Researcher: The surface this nanobody covers is a largely acidic patch of strands, loops and a little helix, on a putative sensory transduction regulator from Paracoccus homiensis.

The target sequence is MRSIVASLCLASLTAFGAAAQVPGDADVIEILMQERGFAVQRSIDQFGDPQIRSQIDGTRFSIYFYECAPGPCGSIQFVALFDGQPPPDPRRLNSWNRDFRFAKTYADRSGDVVVEMDVSLTDDGIGRNNFYDILDRWRVTLAEFRRYHNR

The starting nanobody is QVQLVESGGGSVQAGGSLRLSCAASGSISSIKAMAWFRQAPGKGREGVAVIRSKTYYDDAVKGRFTISQDNAKNTLYLQMNSLKPEDTAMYYCAAYVLVGSKRYRPTDDPTLYWGQGTQVTVSS

Modeller: Binder CDR2 lies against target D25, D27 and the stretch from R42 to P50, while CDR3 meets the turn around target F47. Numbering is sequential along each chain, with no antibody scheme. Every structure and outcome here is computed rather than measured.

Researcher: Does S101G weaken or strengthen the binder's grip?

Modeller: It strengthens the predicted grip and becomes the working design. In CDR3, serine only grazes target E67, and glycine has no lasting contact, though binder D58 now meets target S43. Glycine may let the loop settle more comfortably.

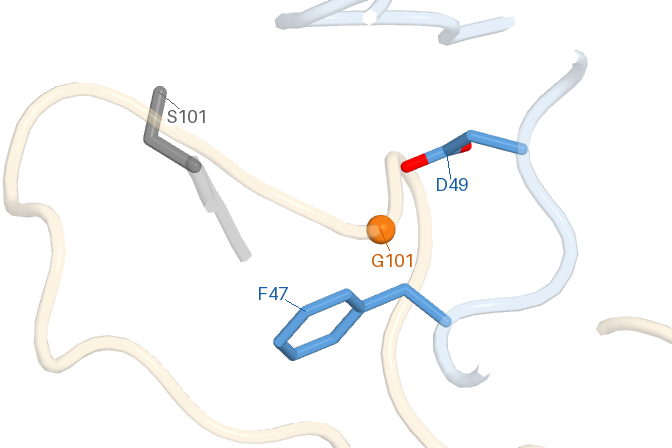
S101G near target F47 and D49, with the old binder overlaid on the new pose; old side chains are gray, new ones orange and target residues blue. Here and below, any dashes link polar atoms that lie close in one sampled model; the text counts only contacts that most of the models share.

Researcher: What are R52I and D58E together likely to do to binding?

Modeller: Likely diminish it greatly. In CDR2, isoleucine rests on target C68 and A69 but cannot replace arginine's backbone hydrogen bonds or its salt bridge to target D49. Binder E58 only brushes target S43. The lost bonds are a plausible cause, but neither change is isolated here.

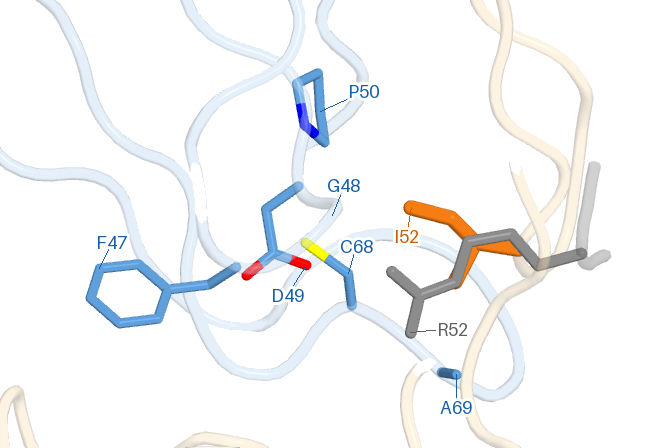
R52I beside target G48, D49, C68 and A69.

Researcher: Does R105K improve affinity?

Modeller: No, predicted affinity drops sharply, and the variant has no reliable placement. This CDR3 arginine has no steady target partner in the working design, so contacts don't explain it.

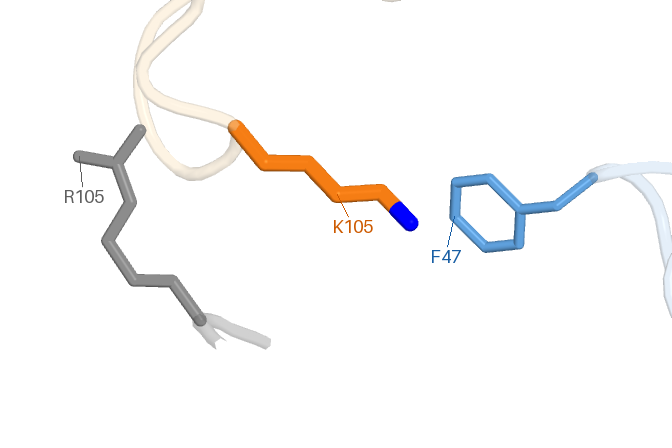
R105K overlaid on the earlier pose, near target F47.

Researcher: Gain, loss or no change from P106L?

Modeller: A large predicted loss, again without a trustworthy pose. The proline makes no persistent contact, but its rigid ring may shape CDR3.

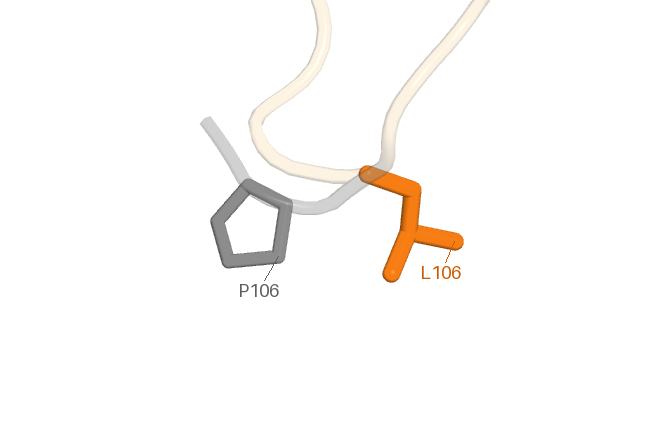
P106L overlaid on the earlier pose, with no target residue close enough to draw.

Researcher: Would skipping Y104Q with D109E mean missing a better binder?

Modeller: No, predicted binding declines. Both CDR3 positions only skim the target before and after, near its E67 and F47 respectively. Binder D58 and D59 lose packing on target S43 and Q41, suggesting an indirect effect of either change or both.

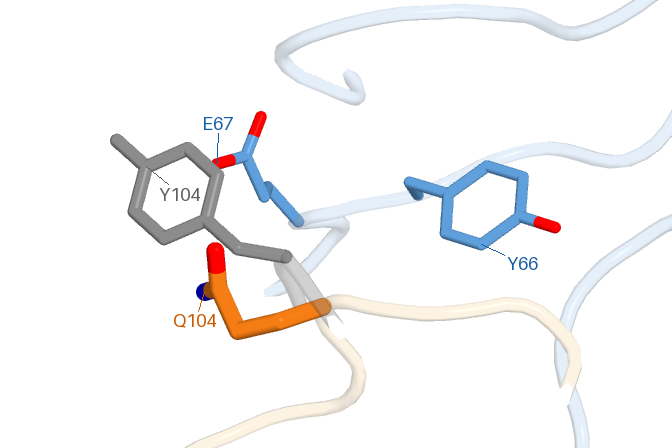
Y104Q beside target Y66 and E67.

Researcher: Is T55A with D59G a downgrade from the working design?

Modeller: No, a large predicted upgrade, and both CDR2 changes carry forward. Binder A55 now grazes target D27, where threonine had no steady contact. G59 keeps the backbone-to-backbone hydrogen bond with target R42 while removing a negative charge near target E30. Less repulsion may help, though the credit cannot be divided.

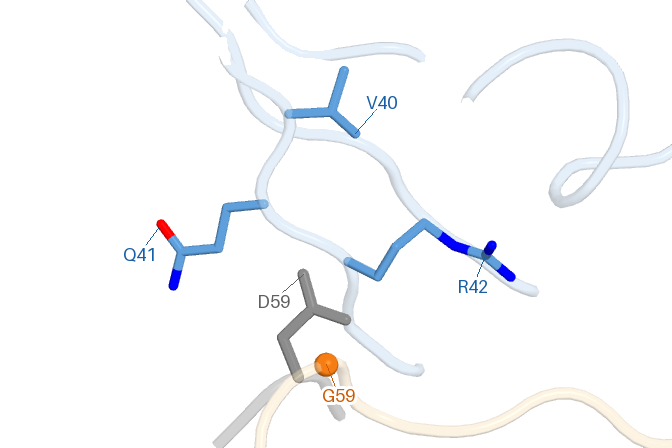
D59G beside target V40, Q41 and R42.

Researcher: Does P110A loosen or tighten the grip?

Modeller: It loosens the modelled grip. The CDR3 proline lies against target Q46 and F47, whereas alanine reaches only F47, probably covering that turn less well.

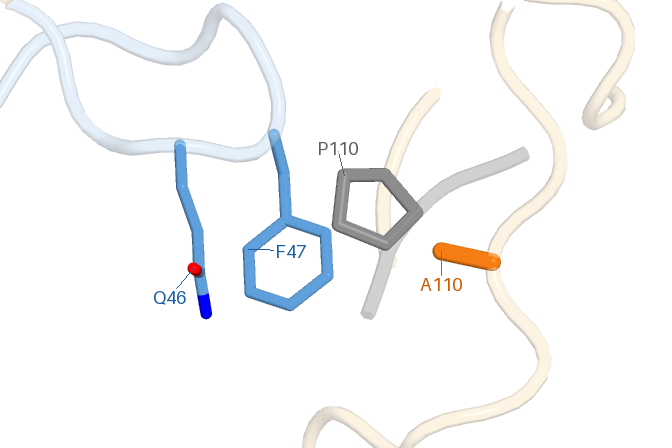
P110A beside target Q46 and F47.

Researcher: What is P106L likely to do in this newer working design?

Modeller: Diminish predicted binding. Here proline rests on target F47. Leucine adds target Y66, but neighbouring binder R105 loses the bonds it now makes to target Y106 and E116. The extra packing seems to cost the loop its shape.

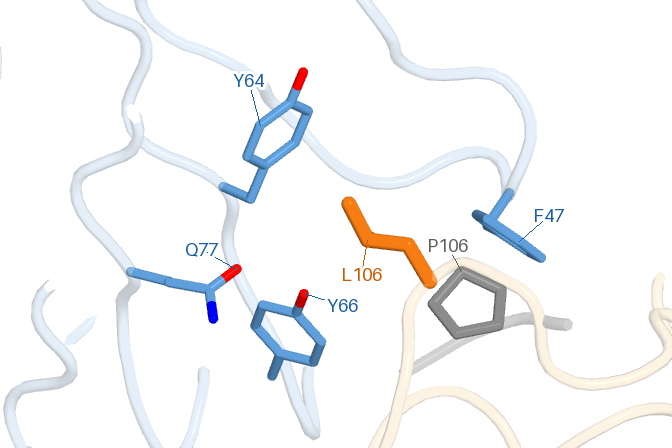
P106L among target F47, Y64, Y66 and Q77.

Researcher: Can you tell me whether Y57D improves affinity?

Modeller: It doesn't; computed affinity falls steeply, and no dependable pose emerges. This CDR2 tyrosine only brushes target R42 and I44. Its ring may support the binder's own structure, or an added acid may suit this acidic surface poorly.

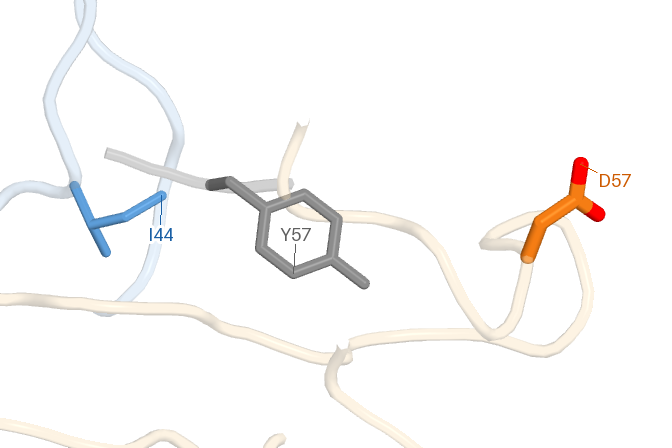
Y57D overlaid on the earlier pose, near target I44.

Researcher: Gain, loss or no change from Y56H?

Modeller: A predicted loss. In CDR2, tyrosine covers target A26, D27 and P50. Histidine keeps P50 and hydrogen-bonds to target R42, which apparently doesn't repay the lost coverage.

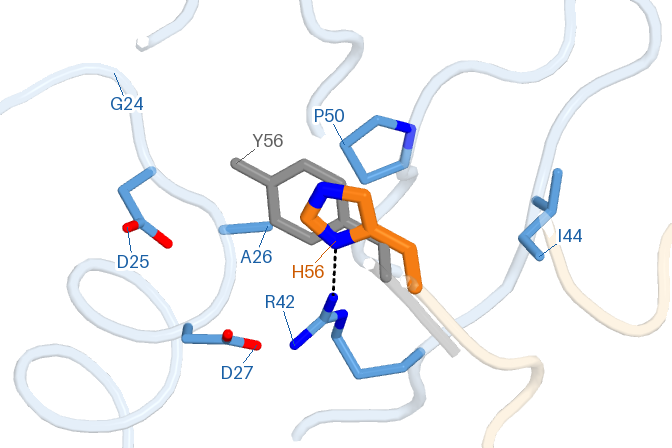
Y56H among target A26, D27, R42 and P50.

Researcher: If I leave out G59W, do I miss a better binder?

Modeller: No, binding is expected to decline. Tryptophan keeps the backbone bond to target R42 and adds packing on target Q41 and R42, so contacts alone don't explain it. Glycine's small size or flexibility may matter.

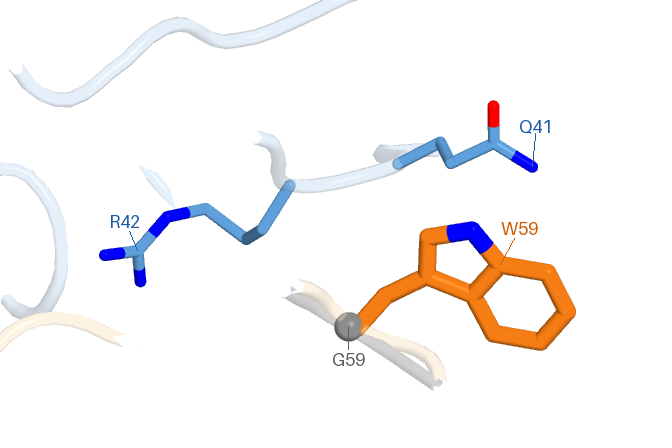
G59W beside target Q41 and R42.

Researcher: Should R105K count as a downgrade on the present working design?

Modeller: No, it is essentially a lateral move in the predictions, and arginine stays. Lysine, also positive, preserves the salt bridge to target E116 and the hydrogen bond to target Y106, and likewise sits near target K104. A change that was very costly earlier is tolerated in this background.

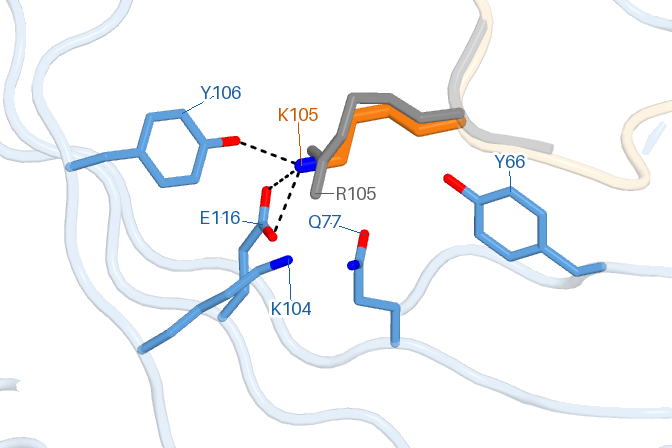
R105K near target K104, Y106 and E116.

Researcher: Does Y96R weaken or strengthen the hold?

Modeller: It weakens the predicted hold. This CDR3 tyrosine lies along target Q46, F47 and G48, hydrogen-bonding to the turn's backbone. Arginine trades that for a salt bridge to target D49, while binder K102 loses its bridge to target D45. Fit seems to matter more here than extra charge.

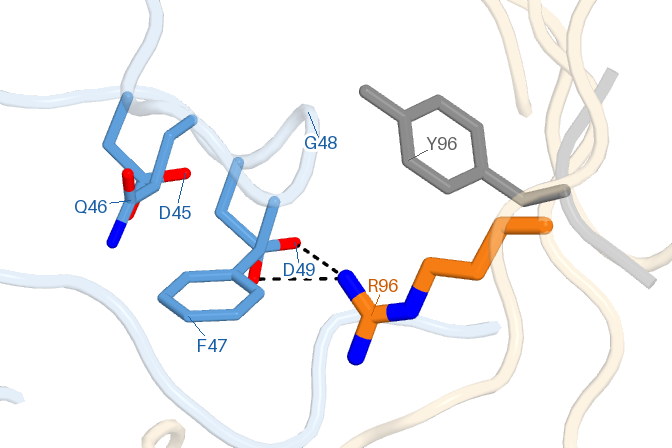
Y96R beside target D45 through D49.

Researcher: What's R52G likely to do to binding?

Modeller: Likely diminish it. Glycine gives up the salt bridge to target D49 and hydrogen bonds to the backbone of target F47 and G48. This single change supports a role for the arginine itself.

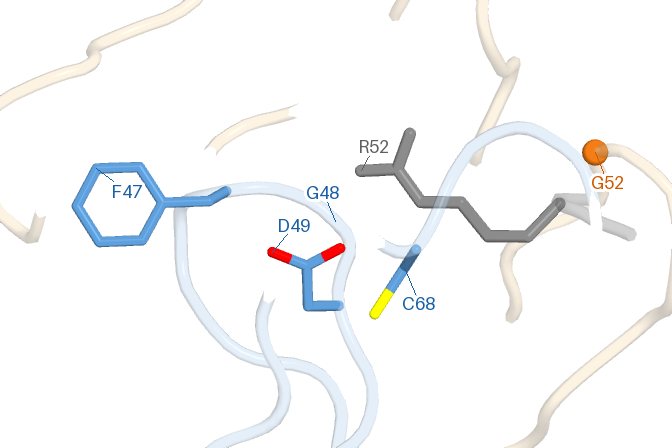
R52G near target F47, G48, D49 and C68.

Researcher: Does affinity improve with Y56W?

Modeller: No, predicted affinity drops a long way, and the binder cannot be placed with confidence. Tryptophan may be too bulky for tyrosine's seat on target A26, D27 and P50, just as histidine may be too small.

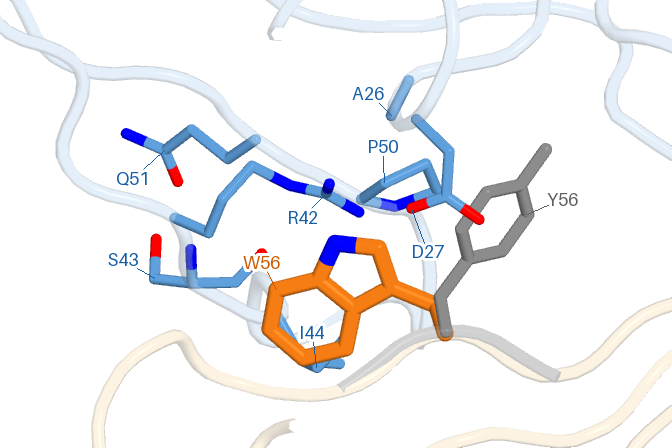
Y56W overlaid on the earlier pose, near target A26, D27 and P50.

Researcher: Is K102Y a gain, a loss or neither?

Modeller: A computed loss. This CDR3 lysine bridges target D45 and D49, lies against target F47 and Y66, and hydrogen-bonds to the target backbone. Tyrosine, lacking the charge to pair with those acids, only rests on target E67. Binder R105 loses its bonds too.

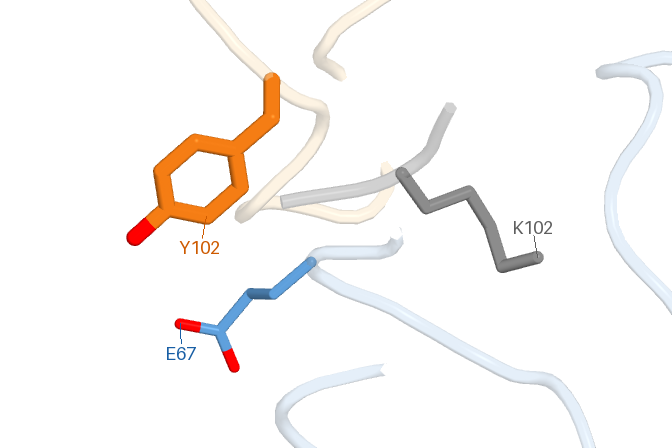
K102Y near target E67, with the old binder overlaid on the new pose.

Researcher: Would skipping S53H mean missing a better binder?

Modeller: Yes, keep it; it is predicted to bind better. In CDR2, serine touches only target G71. Histidine also reaches target D25 and P72, and its backbone hydrogen-bonds with that of target C68. Binder Y56 gains a bond to the backbone of target A26. The ring plausibly fills space between the target's loops.

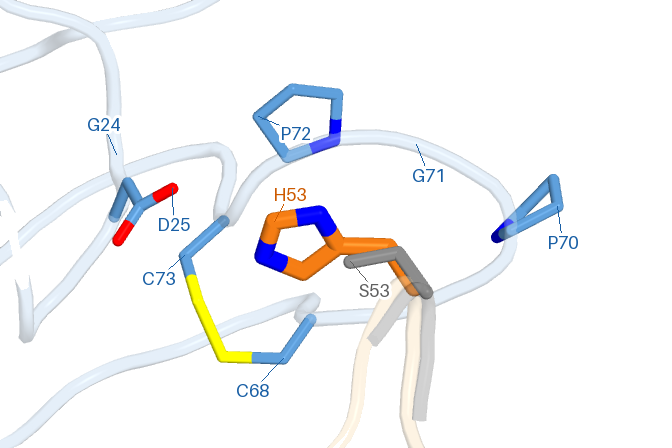
S53H among target D25, C68, G71 and P72.

Researcher: Which design comes out best overall?

Modeller: The one carrying S53H, T55A, D59G and S101G, with a confident modelled interface and far better predicted binding than the start.

Its sequence is QVQLVESGGGSVQAGGSLRLSCAASGSISSIKAMAWFRQAPGKGREGVAVIRHKAYYDGAVKGRFTISQDNAKNTLYLQMNSLKPEDTAMYYCAAYVLVGGKRYRPTDDPTLYWGQGTQVTVSS

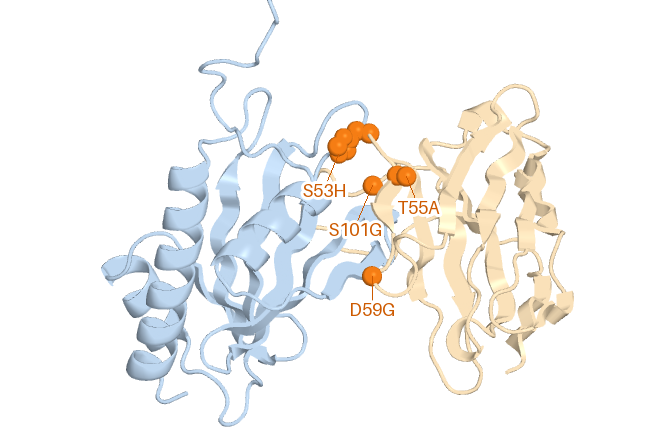
The final complex, with the target pale blue, the binder pale orange and side chains that differ from the start as orange spheres.

Researcher: What does this target want from a binder?

Modeller: The predictions favor well-placed positive side chains: binder R52 at target D49 and binder K102 at target D45 and D49. Binder K54, never varied, pairs with target D25 and D27. Arginine or lysine at binder 105 can reach target E116, though arginine is safer across backgrounds.

They also favor rings that fit: binder Y96, P106 and P110 around target F47, binder Y56 over target A26 and P50, and binder H53 against target G71 and P72. Glycine is preferred at binder 101 and, alongside A55, at 59.

They discourage an acid at binder 57, tryptophan at 56 or 59, and replacing those prolines. Extra contacts alone do not assure better predicted binding, and residues that scarcely meet the target can still matter.